The starting design is a 126-residue nanobody modelled against a DUF7018 domain-containing protein from Bacillus. It sits on a helical surface of the target, which it grips with CDR2 and CDR3. All structures and outcomes here come from computation, and none has been measured experimentally.

Target sequence: MNAKKLVIFVLPIMLLGGCGTDSTDKVEKKLGSKIESKEEKTVNSTRKLKVEEYAPALIEPMTDATKIFTDIENLLKTDKPYEEFKADHQVMVTSLNKDFKKIKEINPPNEFVEEQKQMVKVMETYEEACRLQTEAFSEKNKEKMELSKQKMYEAGKLSKEITTRIGDRLGEMERQGKG

Starting design: DVQLVESGGGLVQAGGSLRVSCAASGRTSSIQTMGWFRQAPGKEREFVAAIHVSVDITYYADSVKGRFTISRDSAKNTVYLQMNSLKPEDTAVYYCAATKRIAITALKNPEDIDYWGQGTQVTVSS

Numbering is sequential along each chain, without an antibody scheme. In the binder's CDR2, H52, V55 and I57 gather around target V91, and the S54 backbone hydrogen-bonds to target K98. In CDR3, I102 and I104 also meet target V91, while A103, I104 and T105 lie against target D88. Each design is made from, and compared with, the reference: the best design so far, initially this one.

## Design 1: Y59N

After Y59N, the binder is predicted to hold the target more loosely than the reference does. Y59, in CDR2, only grazes target A87, yet the asparagine variant cannot be placed reliably. So light a contact hardly explains the loss; the ring may also support the neighbouring loops.

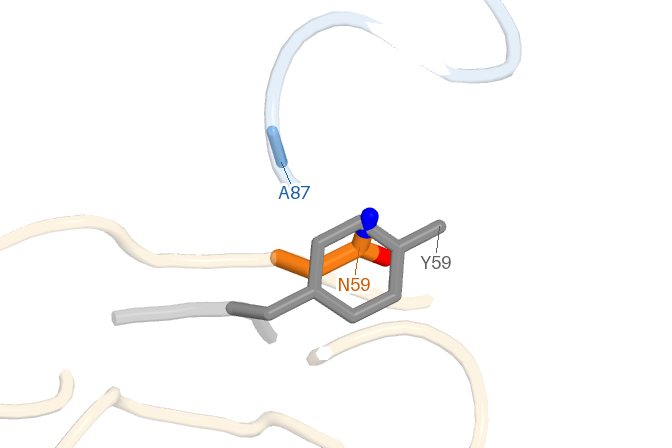
Y59N beside target A87, with the old side chain in gray, the new one in orange and target residues in blue. Throughout, dashed lines are the polar contacts of just the one model drawn; the text counts only contacts that most of the models share.

## Design 2: I104V

With I104V, computed binding is diminished. I104, in CDR3, rests against target A87 and V91 and makes a backbone hydrogen bond to target D88. The variant's position is uncertain, but valine, one carbon shorter, probably covers this nonpolar patch less well.

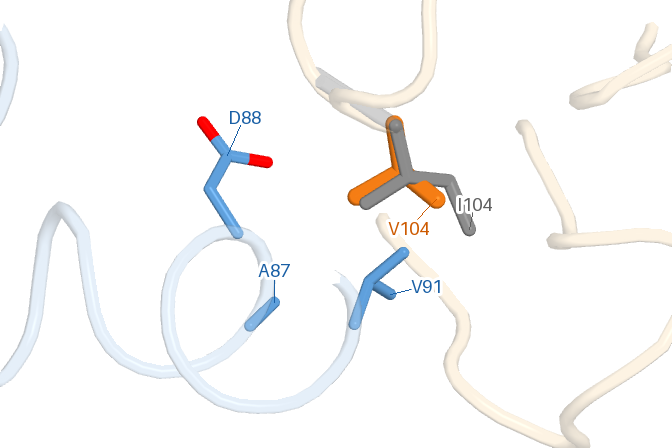
I104V with target A87, D88 and V91.

## Design 3: V55R

V55R brings a large predicted loss in complex formation. V55, in CDR2, fits against target V91, T94 and K98, and the model finds no dependable arrangement with arginine there. A long, positive side chain is plausibly too bulky and may be repelled by the target's lysine.

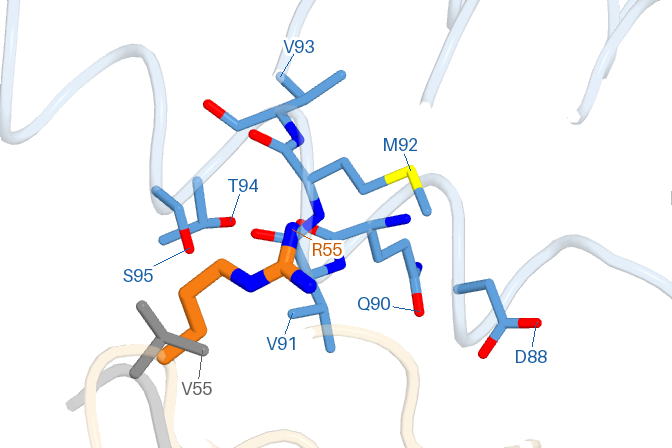
V55R laid onto the reference pose, near target V91, T94 and S95.

## Design 4: T105A

The calculations indicate that T105A strongly disfavors the complex. T105, in CDR3, leans on target D88 and hydrogen-bonds to it through both backbone and side chain. Alanine lacks the hydroxyl, which likely helps explain why the binder no longer settles into a clear position.

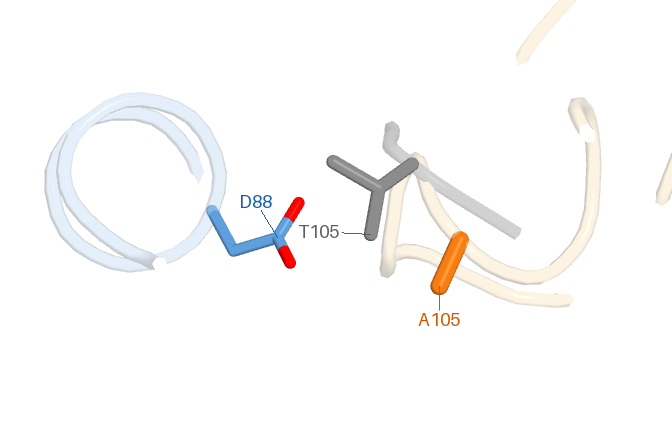
T105A superimposed on the reference pose, beside target D88.

## Design 5: I57M

Given I57M, the binder is expected to bind much less strongly. I57, in CDR2, lies against target Q90 and V91, and the methionine variant yields no trustworthy complex. Both residues are hydrophobic, so isoleucine's branched, less flexible shape may be what matters.

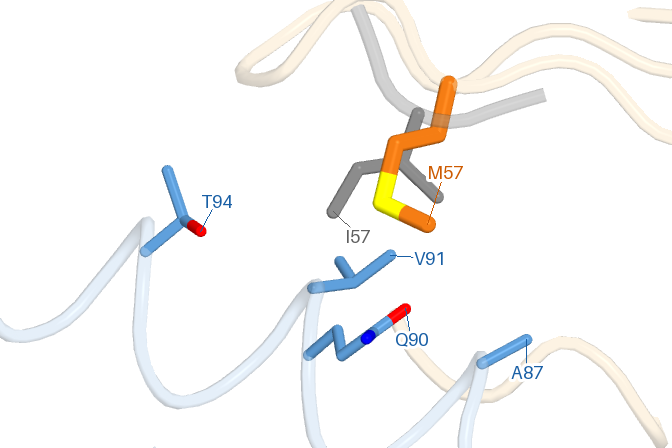
I57M with target A87, Q90, V91 and T94.

## Design 6: Q32K, I102L, T105P

After Q32K, I102L and T105P, the modelled hold is far looser than the reference's, with no well-defined binding mode. Q32, in CDR1, has no lasting target contact, whereas I102 spans target I68, D71, V91 and M92. Proline at 105 removes both the hydroxyl and the backbone NH facing target D88. That could suffice, but the substitutions cannot be separated.

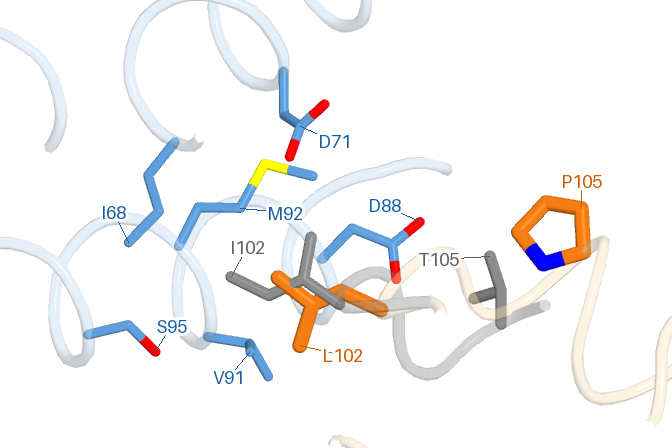
I102L and T105P overlaid on the reference pose, with target I68, D71, D88, V91 and M92.

## Design 7: V55S, I57P, T105S

Together, V55S, I57P and T105S sharply diminish predicted binding. The binder's placement becomes unreliable. The two CDR2 substitutions reduce the nonpolar surface offered to target V91, and serine at 105 keeps a hydroxyl but drops a methyl near target D88. Any of the three could contribute.

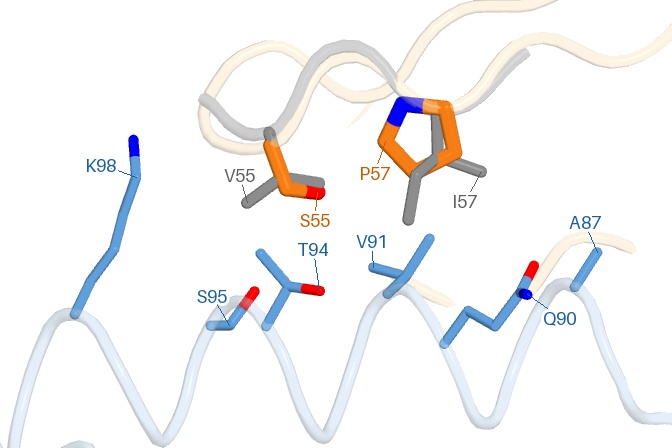
V55S and I57P laid onto the reference pose, with target Q90, V91, T94 and K98.

## Design 8: S54L

For S54L, the computed consequence is a loss. S54 reaches target K98 through a backbone hydrogen bond, which leucine could in principle keep, so that contact does not explain the result. The variant docks ambiguously, perhaps because a bulky hydrophobe suits this part of CDR2 poorly.

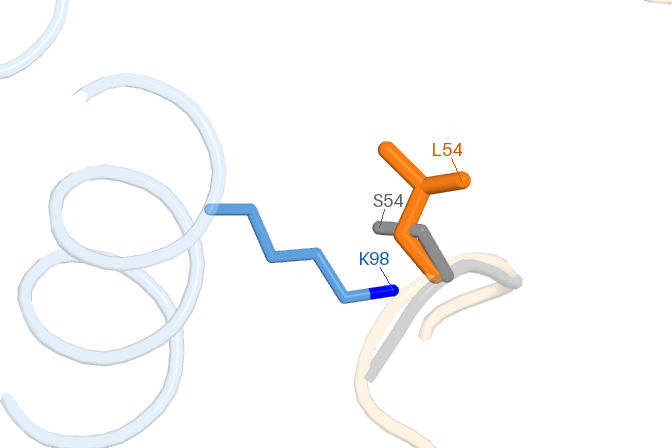
S54L superimposed on the reference pose, beside target K98.

## Design 9: V55T, D56G, K108R

The calculations indicate that V55T, D56G and K108R together favor the complex. Where V55 meets target V91, T94 and K98, T55 meets only T94, and binder I104 gains side-on contact with target D88. Positions 56, in CDR2, and 108, in CDR3, make no persistent target contact before or after. This design alone cannot assign the credit, and all three substitutions carry forward in the new reference.

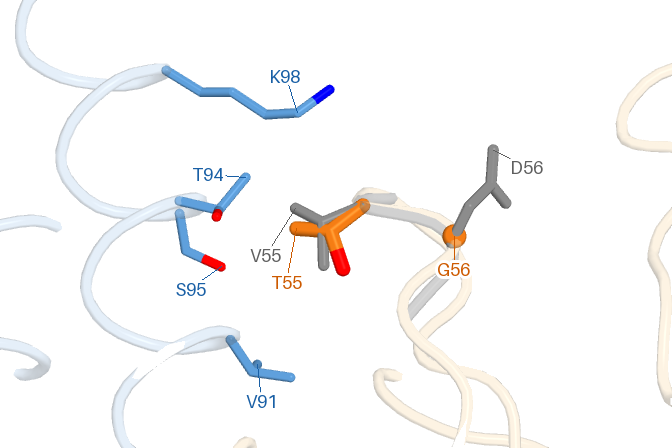
V55T and D56G, with target V91, T94, S95 and K98.

## Design 10: T55V

With the reversion T55V, the binder is expected to bind less strongly. Valine keeps the contact with target T94 and regains target K98, but binder I104 no longer presses against target D88. This isolates a benefit of threonine, which stays. Its similar size and added hydroxyl may better suit the polar surroundings of target T94 and S95.

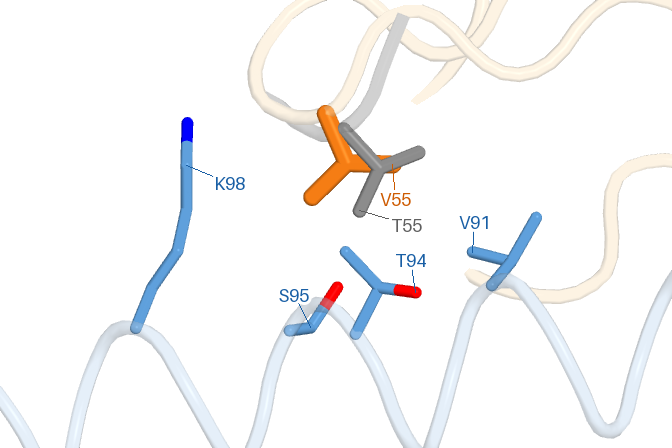
T55V with the reference binder laid onto the new pose, near target V91, T94, S95 and K98.

## Design 11: H52N, S54W, A103W

After H52N, S54W and A103W, the predicted grip is far looser than the reference's, and no convincing complex emerges. H52 sits against target V91, S54 bonds to target K98, and A103 just brushes target D88 and M92. Two tryptophans may crowd the interface while asparagine covers less of target V91, though no single cause is isolated.

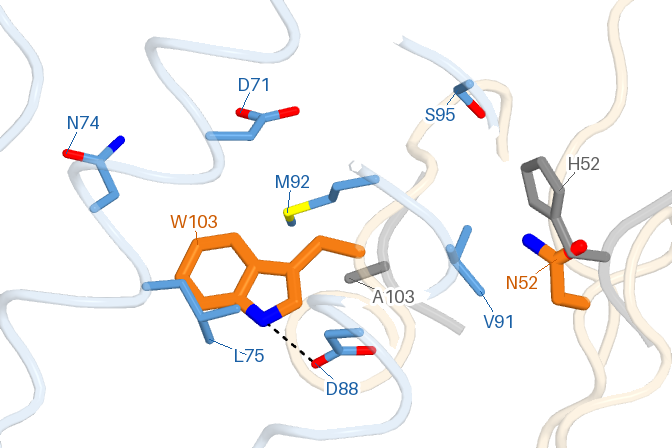
H52N and A103W, with target D71, L75, D88, V91 and M92.

## Design 12: I104D

Modelled binding is greatly diminished by I104D. In the reference, I104 lies across target A87, D88 and V91; with aspartate, the binder's position is unresolved. The substitution removes hydrophobic cover and would put a negative charge beside target D88, both plausible costs.

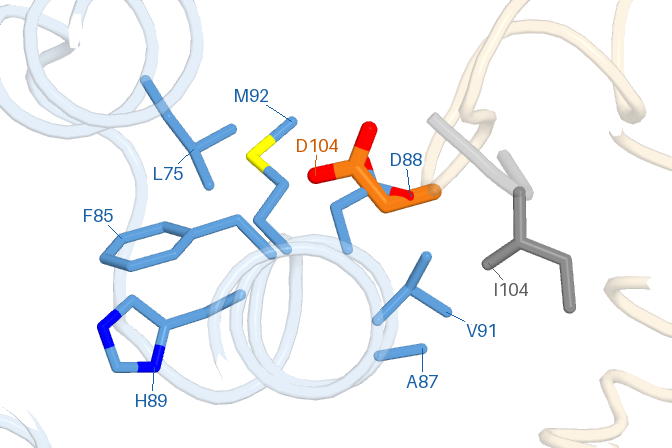
I104D overlaid on the reference pose, with target A87, D88 and V91.

## Design 13: A103E

A103E brings a predicted gain in complex formation. Glutamate turns alanine's glancing contacts with target D88 and M92 into firm ones. Binder T55 also reaches target S95, while binder I104 stops pressing against target D88. The longer side chain may fill spare room, although the contacts do not explain why its charge is tolerated near an aspartate. E103 joins the reference.

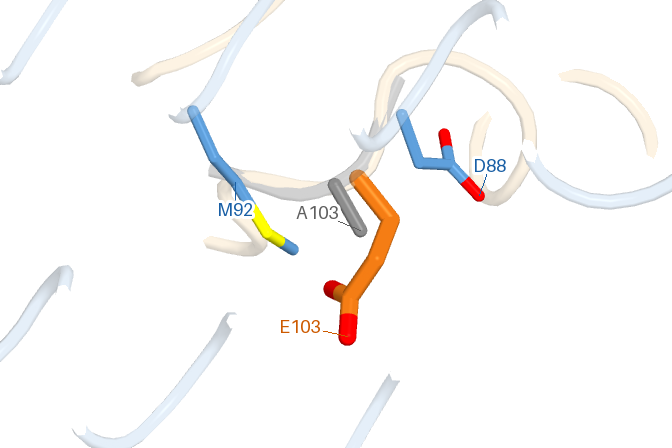
A103E with target D88 and M92.

## Design 14: T55I, I57V, E103K

The calculations indicate that T55I, I57V and E103K strongly disfavor the complex, leaving its geometry in doubt. Isoleucine removes the binder's hydroxyl near target T94 and S95, and valine shortens the side chain lying on target Q90, V91 and T94. Lysine reverses the charge beside target D88 and M92. It might seem a natural partner for that aspartate, but it does not rescue this combination, and its own effect is unknown.

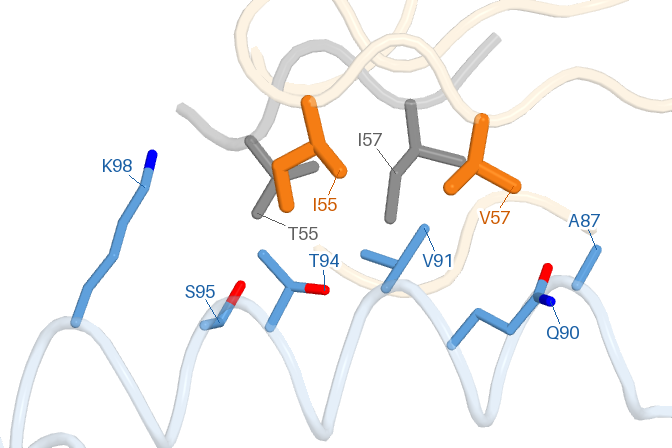
T55I and I57V, with target Q90, V91, T94, S95 and K98.

## Design 15: I104H

Given I104H, the binder is expected to bind far less strongly. The model cannot confidently place a variant with a polar ring where isoleucine covers target A87 and V91 and its backbone bonds to target D88. Alongside the valine and aspartate results, this suggests the site needs both aliphatic character and sufficient reach.

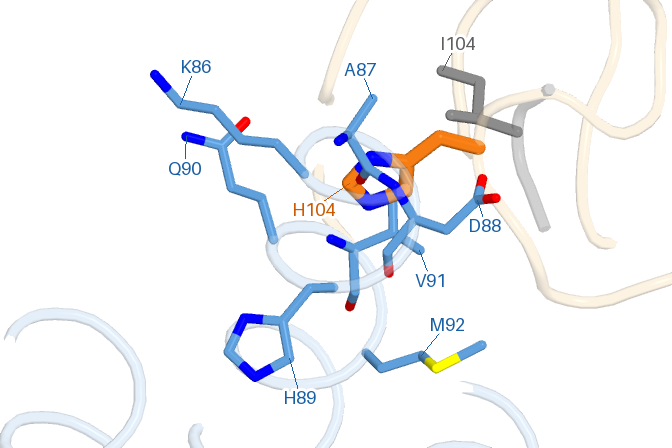
I104H laid onto the reference pose, with target A87, D88, Q90 and V91.

## Design 16: R108K

After R108K, the binder is predicted to hold the target about as tightly as the reference does. Neither positive side chain engages the target consistently, and the lost contact between binder T55 and target S95 has no evident cost. The reference keeps R108.

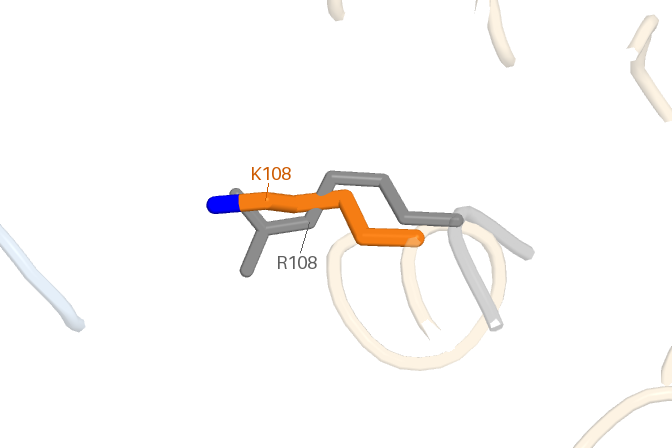
R108K, with no target residue close enough to be drawn.

## Design 17: G56D

Restoring aspartate with G56D enhances computed binding. Neither residue at 56 contacts the target steadily, and the gains appear in CDR3. Binder T105 adds a hydrogen bond to target K80 and a contact with target E84, and binder R108 forms a salt bridge with that glutamate. Binder T55 loses target S95. Aspartate may restrain CDR2 more than glycine does and so shift the binder's seating, but this is an inference. D56 is kept.

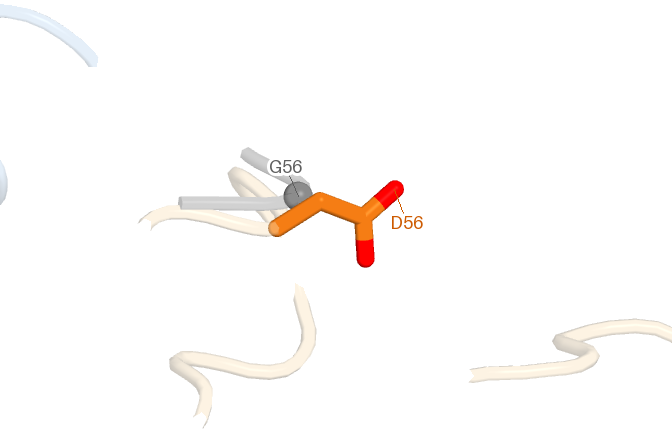
G56D, with no target residue near enough to appear.

## What the predictions favor

Design 17 is the best overall, with a confidently modelled interface and far better predicted binding than the start. It differs from the starting design by V55T, A103E and K108R.

Final design: DVQLVESGGGLVQAGGSLRVSCAASGRTSSIQTMGWFRQAPGKEREFVAAIHVSTDITYYADSVKGRFTISRDSAKNTVYLQMNSLKPEDTAVYYCAATKRIEITALRNPEDIDYWGQGTQVTVSS

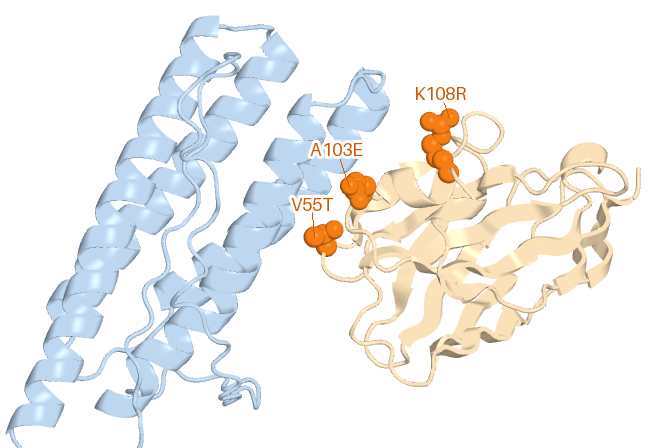
The final complex, with the target in pale blue, the binder in pale orange and side chains that differ from the start as orange spheres.

The predictions favor close-fitting hydrophobic cover around target V91, with polar contacts alongside. Binder I57 and I104 supply that cover, and every tested replacement of either fares worse. Binder H52 also meets target V91, and I102 covers target I68, D71 and M92, though both are changed only in combinations. Tyrosine is preferred to asparagine at binder position 59, next to target A87.

On the polar side, the models favor binder T105, bonded to target D88 and K80, with S54 by target K98 and T55 against target T94. Glutamate beats alanine at binder position 103, and aspartate beats glycine at 56. Binder R108 pairs with target E84 in the final complex, but its advantage over lysine is unproven.

The substitutions to avoid in the binder are leucine at 54, arginine at 55, methionine at 57, shorter or polar residues at 104, and loss of the hydroxyl at 105. Even conservative swaps around target V91 are predicted to weaken binding.